A binder for this site on the Cyclic-phosphate processing Receiver domain-containing protein faces a mixed chemical surface. The target's helices display leucine and alanine side chains among glutamates, arginine and lysine, so covering nonpolar surface also means accommodating charges of both signs.

Target sequence: MRIYLDDERTTPEGWTRAYWPDEVIKLLKAGGVEEISLDHDLGDDERGTGYDVVLWVEEAVALHGFVPPRMRVHSANSSAREKMEAGIRSIERLSAEKSKP

Starting minibinder, 93 residues: GDAAEWTDVEIELLPSHRFARVRSLKTGRERVGRILRLKDPEYAALVILDPNGRYIAFLIVPAADLKKPRVRAKARPASPAELAEIEALLRAQ

Predicted structure:
Amino acid sequence: MRIYLDDERTTPEGWTRAYWPDEVIKLLKAGGVEEISLDHDLGDDERGTGYDVVLWVEEAVALHGFVPPRMRVHSANSSAREKMEAGIRSIERLSAEKSKP
Amino acid sequence: GDAAEWTDVEIELLPSHRFARVRSLKTGRERVGRILRLKDPEYAALVILDPNGRYIAFLIVPAADLKKPRVRAKARPASPAELAEIEALLRAQ
């Protein structure tokens, strides 16, 4: 399953649409997610942003040995994209270290 | 685990500052560290995790050392009172 988190853009073919971070997190918990592509700005920052997904995955990897999906960012917000991509790189390094004996 | 292994460390904070990559300068071993705020704001807890997520060492670092994304730090084992505070914080989640 490939998840597209966005409130406005057309969902790419073969992707599952999610509107809010809690919907993505629910699917990640259920398993079978191979890739996610995240926007940041979802129309209501108090309800959440794409960064909330990055934070959830960070905790899941660090504390519970969760194997993260492939994670991409498609946000046009350049400062948010940089922050999310830095978080994703850190998660990937963390995941690689936890898979070593 | 042995807290003495982790008293001389290189700490690389993850962007959320909740977790870190921690390298022992004594052994070269790398582990995940969990960062916890203590009641005394001058100190933070650094809890070392094994690859299975078990807590293997409980240390205290100056909070000032965690203002940079990468730092070489000296950590000390948590006192019994500090360990009790850390354990309470871990139970709260």

Every structure and binding effect described here is a computational prediction, not a measurement. All mutations are in the binder, and each variant is built on and compared with the current lead, initially the starting design.

## Variant 1: F19L

F19L is predicted to destabilize the complex severely. In the starting design, F19 on the binder's second strand rests against target E58, E59, A62 and L63. With leucine, the binder cannot be placed reliably, which suggests that the smaller side chain is a poor substitute for the broad aromatic ring. The mutation is dropped.

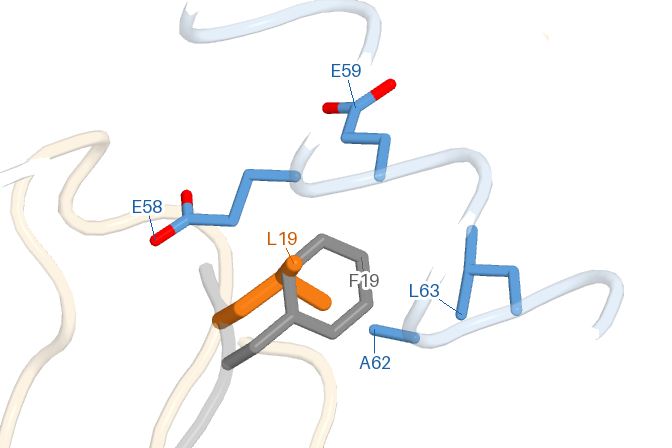
F19L near target E58, E59, A62 and L63, with the old side chain in gray, the new one in orange and target residues in blue. Only one of the repeated predictions is pictured each time, with dashes for its possible hydrogen bonds; the text goes by what most predictions agree on, which may be fewer bonds.

## Variant 2: R34Q/G53S

R34Q/G53S comes out ahead in the prediction and becomes the current lead. Binder loop residue G53 only grazes target L63, whereas serine lies against it and hydrogen-bonds to its backbone. On the third strand, Q34 retains little of the arginine's contact with that leucine. The added hydrogen bond is a plausible source of the gain, but neither mutation is tested alone.

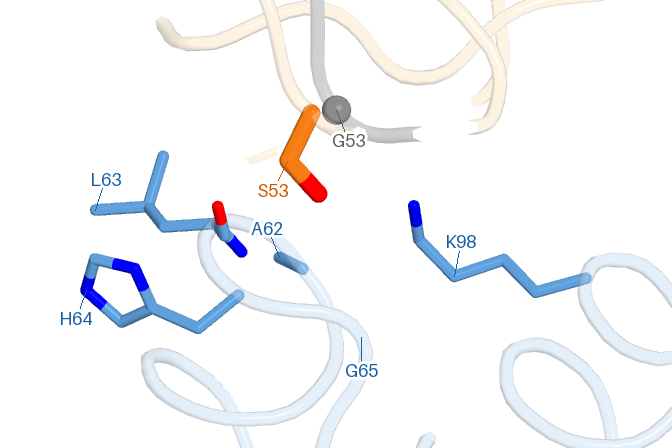
G53S beside target A62, L63, H64, G65 and K98.

## Variant 3: L49A/Q93N

L49A/Q93N scores far below the current lead and is discarded. Binder L49, on the fourth strand, lightly contacts target A62 and L63, and the binder's terminal Q93 brushes the same L63. Neither replacement maintains a contact. Such small losses do not explain so large a drop, although L49 may also support the binder's own fold.

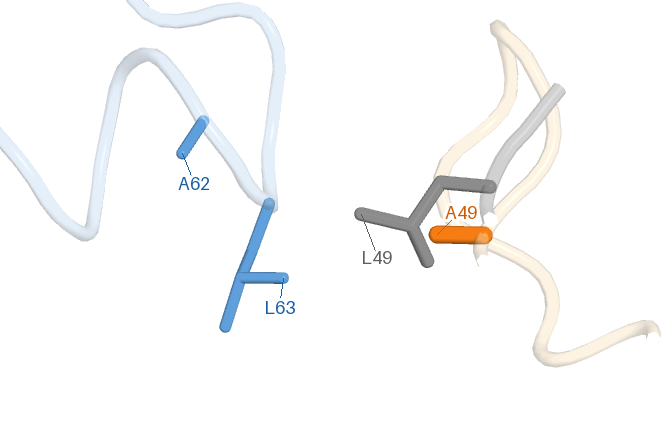
L49A with target A62 and L63.

## Variant 4: S16F/Q34S

With S16F/Q34S, the design falls behind in the prediction, and neither mutation is kept. Binder loop position 16 trades a hydrogen bond to target E58 for ring contacts with target Y51, V54, L55, E58 and G87. Binder S34 leaves the interface, L14 shifts from target E58 to R93 and L94, and binder S53 loses its backbone partner. The extra packing may not repay the lost hydrogen bonds, though either mutation could be responsible.

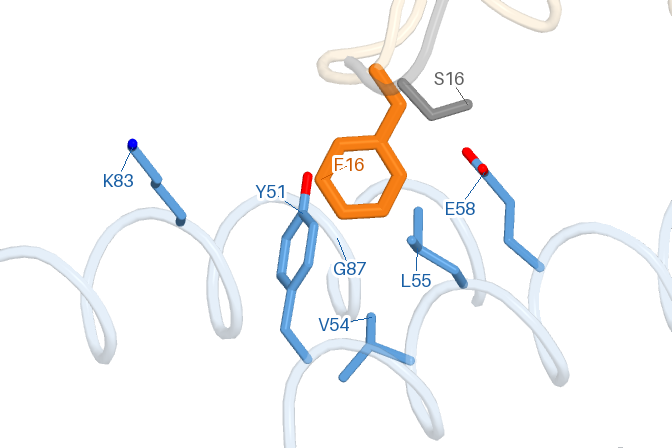
S16F among target Y51, V54, L55, E58, K83 and G87.

## Variant 5: F19V

F19V is predicted to destabilize the complex, so phenylalanine stays. Valine still reaches target E59 and L63 but no longer covers E58 or A62. The salt bridge from binder E12 to target R93 and the hydrogen bond from binder S16 to target E58 also disappear, while binder E30 pairs with R93. A short, branched side chain here apparently alters how the wider interface sits.

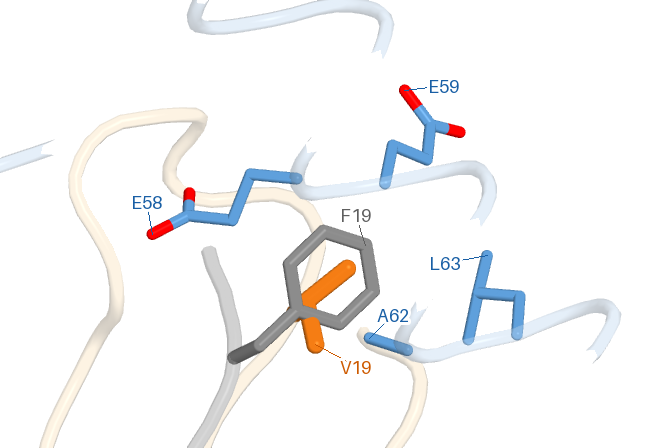
F19V opposite target E58, E59, A62 and L63.

## Variant 6: R18V/S53N

R18V/S53N comes out far behind in the prediction and is rejected. In the current lead, binder loop residue R18 forms salt bridges with target E58 and E59, lies along L55 and hydrogen-bonds to its backbone. Valine can supply none of these polar interactions, and asparagine may fit less well than serine against target L63. No dependable arrangement is modelled, so the share of each mutation is unknown.

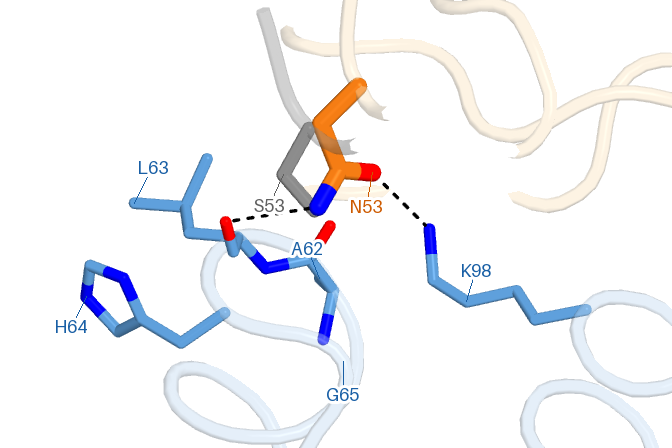
S53N near target A62, L63, H64, G65 and K98.

## Variant 7: R21N

R21N scores level with the current lead and is not adopted. Binder R21, on the second strand, forms a salt bridge with target E97 but also lies against the positively charged target R93. Asparagine only skims target R93, L94 and E97. Removing an attraction and a repulsion together may leave the balance about even.

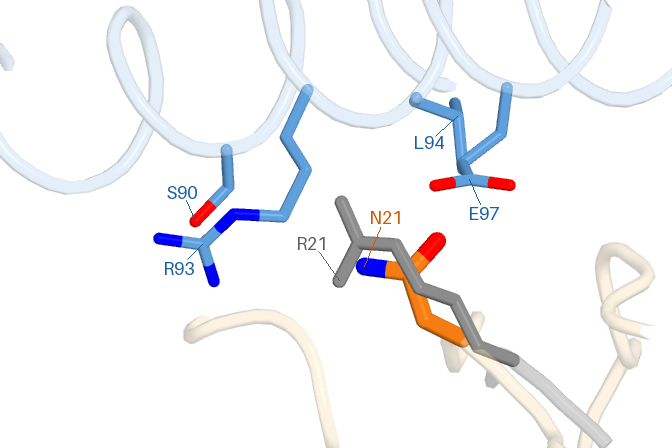
R21N facing target S90, R93, L94 and E97.

## Variant 8: E12R/F19L

A large destabilization is predicted for E12R/F19L, leaving the current lead in place. On the binder's first strand, E12R turns a salt bridge with target R93 into a close approach of positive charges. Binder L19 keeps the ring's neighbors, but binder R18 loses its hold on target L55. F19L alone fares very poorly in the starting design, so the drop cannot be assigned to charge reversal alone.

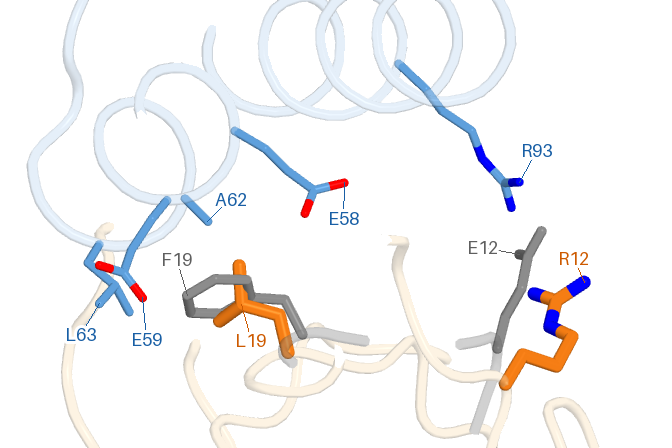
F19L and E12R with target E58, E59, A62, L63 and R93.

## Variant 9: F19Y/S53W

F19Y/S53W scores far below the current lead and is set aside. Tyrosine adds a hydroxyl to the ring beside target A62 and L63, while tryptophan replaces the small serine bonded to the L63 backbone. Either could crowd this region, but the prediction offers no trustworthy placement in which to check.

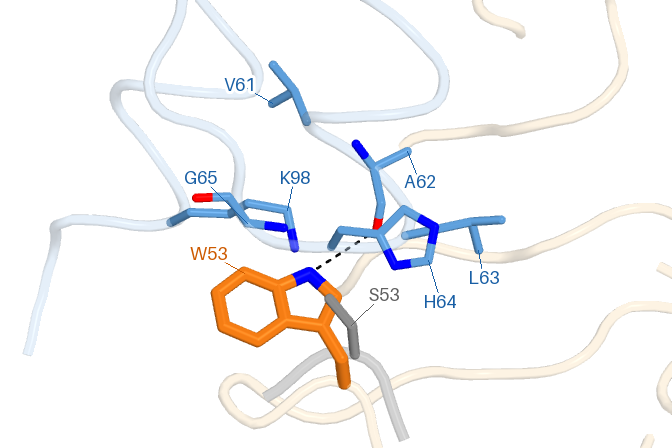
S53W alongside target V61, A62, L63, H64, G65 and K98.

## Variant 10: E12Q/D50E

E12Q/D50E leaves predicted stability essentially unchanged and is not carried forward. Neutral Q12 gives up the salt bridge to target R93 and keeps only a faint contact. At binder loop position 50, glutamate loses the aspartate's marginal contact with target K98. The E12 salt bridge thus seems dispensable in this background.

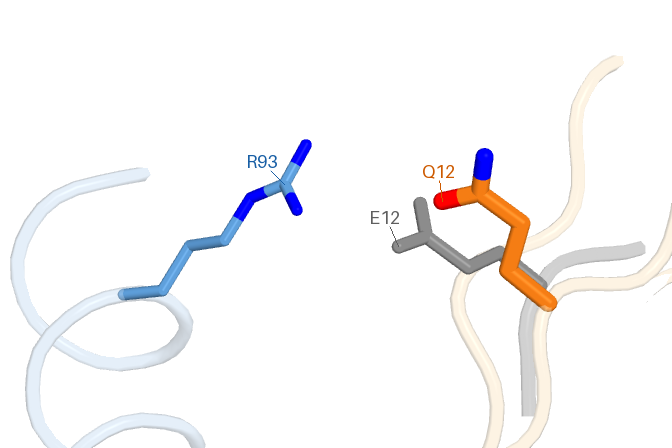
E12Q next to target R93.

## Variant 11: E12A/R21Q

The prediction puts E12A/R21Q behind the current lead, which is retained. Binder A12 no longer engages target R93, and binder Q21 scarcely reaches target E97, so the salt bridges at both positions are gone. Since variants 7 and 10 each tolerate one of these losses, the positions may back each other up, although the replacement residues differ here.

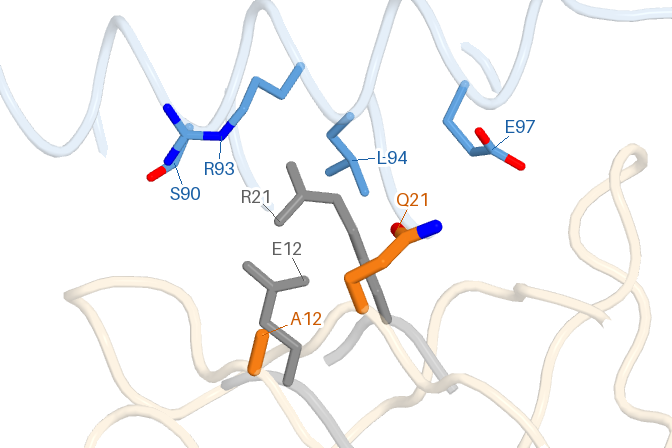
R21Q and E12A near target S90, R93, L94 and E97.

## Variant 12: L14M

L14M is predicted to stabilize the complex and joins the current lead. Leucine at this binder loop position contacts target E58, whereas methionine reaches target L94. The longer, unbranched side chain probably benefits from finding a hydrophobic partner.

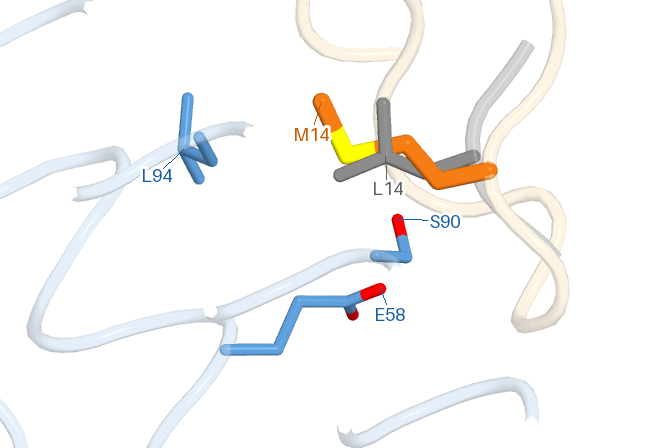
L14M amid target E58, S90 and L94.

## Variant 13: R18S/F19W

R18S/F19W falls far behind in the prediction and is dropped. Serine lacks the charge and reach with which binder R18 engages target L55, E58 and E59, and tryptophan needs more room than F19 against target A62 and L63. The binder has no reliable modelled position, and either mutation or both could account for that.

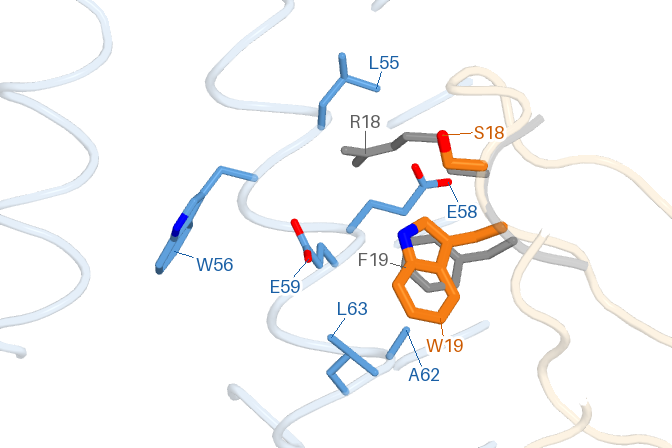
F19W and R18S with target L55, W56, E58, E59, A62 and L63.

## Variant 14: R21F

R21F scores above the current lead and is carried forward. Phenylalanine forfeits the salt bridge to target E97, but removes the positive charge beside target R93 and lies against both R93 and L94. Binder V32 also gains contact with target L94, and binder M14 with target S90. Because asparagine removes the same charge without benefit, added nonpolar packing is the likelier explanation.

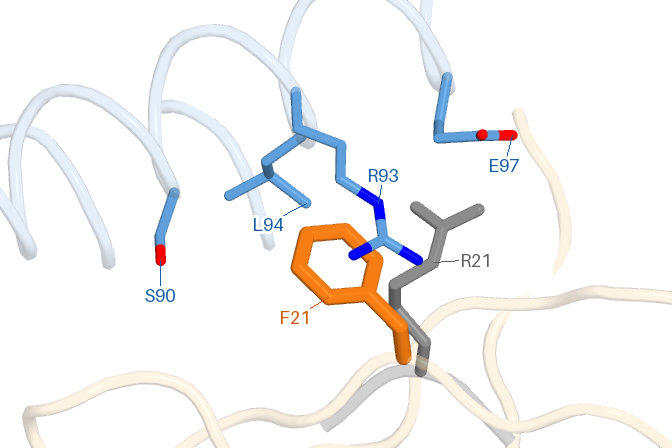
R21F beside target S90, R93, L94 and E97.

## Variant 15: P15A

P15A is predicted to destabilize the complex and is not kept. The binder's loop proline sits against target A86. Alanine instead contacts target Y51 and makes backbone hydrogen bonds to Y51 and E58. Meanwhile, binder M14 loses target S90, and binder R18 loses its packing and hydrogen bond with target L55. These neighboring losses may outweigh the new bonds.

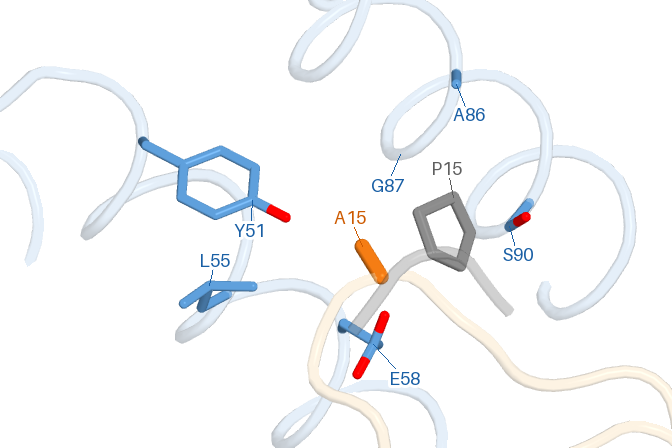
P15A among target Y51, L55, E58, A86, G87 and S90.

## Variant 16: P15S

P15S comes out about even in the prediction, and proline stays. Serine gives up the contact with target A86 and only brushes target Y51, K83 and G87. The proline ring therefore seems not to be required, and these contacts do not explain why serine fares better than alanine.

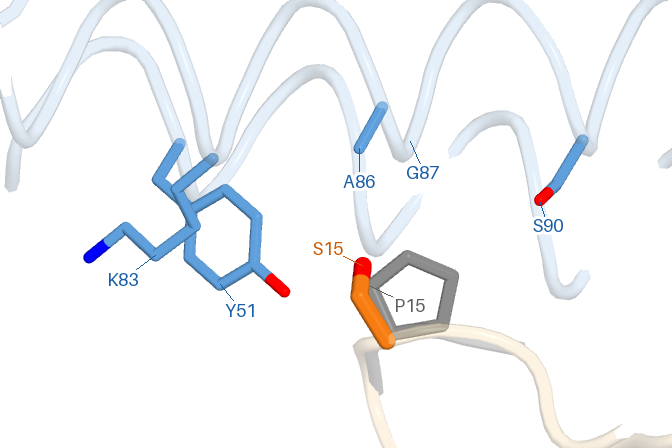
P15S near target Y51, K83, A86, G87 and S90.

## What the predictions favor

The best design carries L14M/R21F/R34Q/G53S. It scores far above the starting design, and its interface is predicted with confidence.

Final sequence: GDAAEWTDVEIELMPSHRFAFVRSLKTGRERVGQILRLKDPEYAALVILDPNSRYIAFLIVPAADLKKPRVRAKARPASPAELAEIEALLRAQ

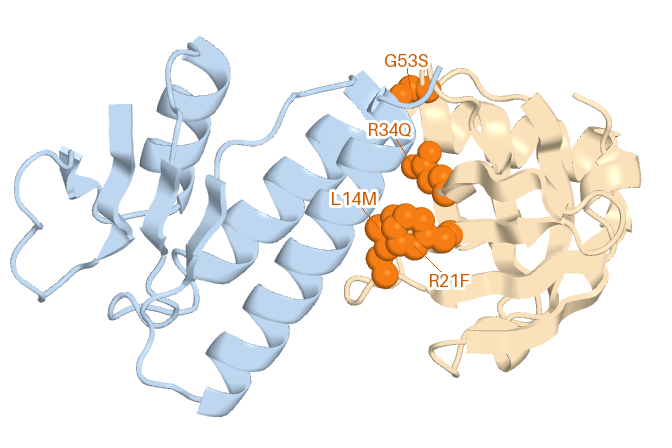
The whole final complex, with the target in pale blue, the binder in pale orange and side chains that differ from the start as orange spheres.

Against the target helix bearing L55, E58, E59, A62 and L63, the predictions favor arginine at binder position 18 and phenylalanine at 19. The arginine complements the glutamates, although its replacements are tested only alongside other mutations. The evidence for the ring is more direct: leucine and valine each score lower alone, while tyrosine and tryptophan appear in poorly scoring pairs.

Around target L94, the predictions favor hydrophobic side chains with reach, namely methionine at binder position 14 and phenylalanine at 21, supported by V32. Small hydrogen-bonding residues suit binder loop positions 16 and 53. In the final model, S16 bonds to target E58, while S53 rests on target L63 and now bonds to target K98 and the A62 backbone. Binder position 15 accepts proline or serine but scores lower with alanine.

The paired mutations suggest, less firmly, what else to avoid in the binder: bulky rings at 16 or 53, a positive charge at 12 facing target R93, a shortened L49, and removal of the salt bridges at both 12 and 21 without new packing in their place.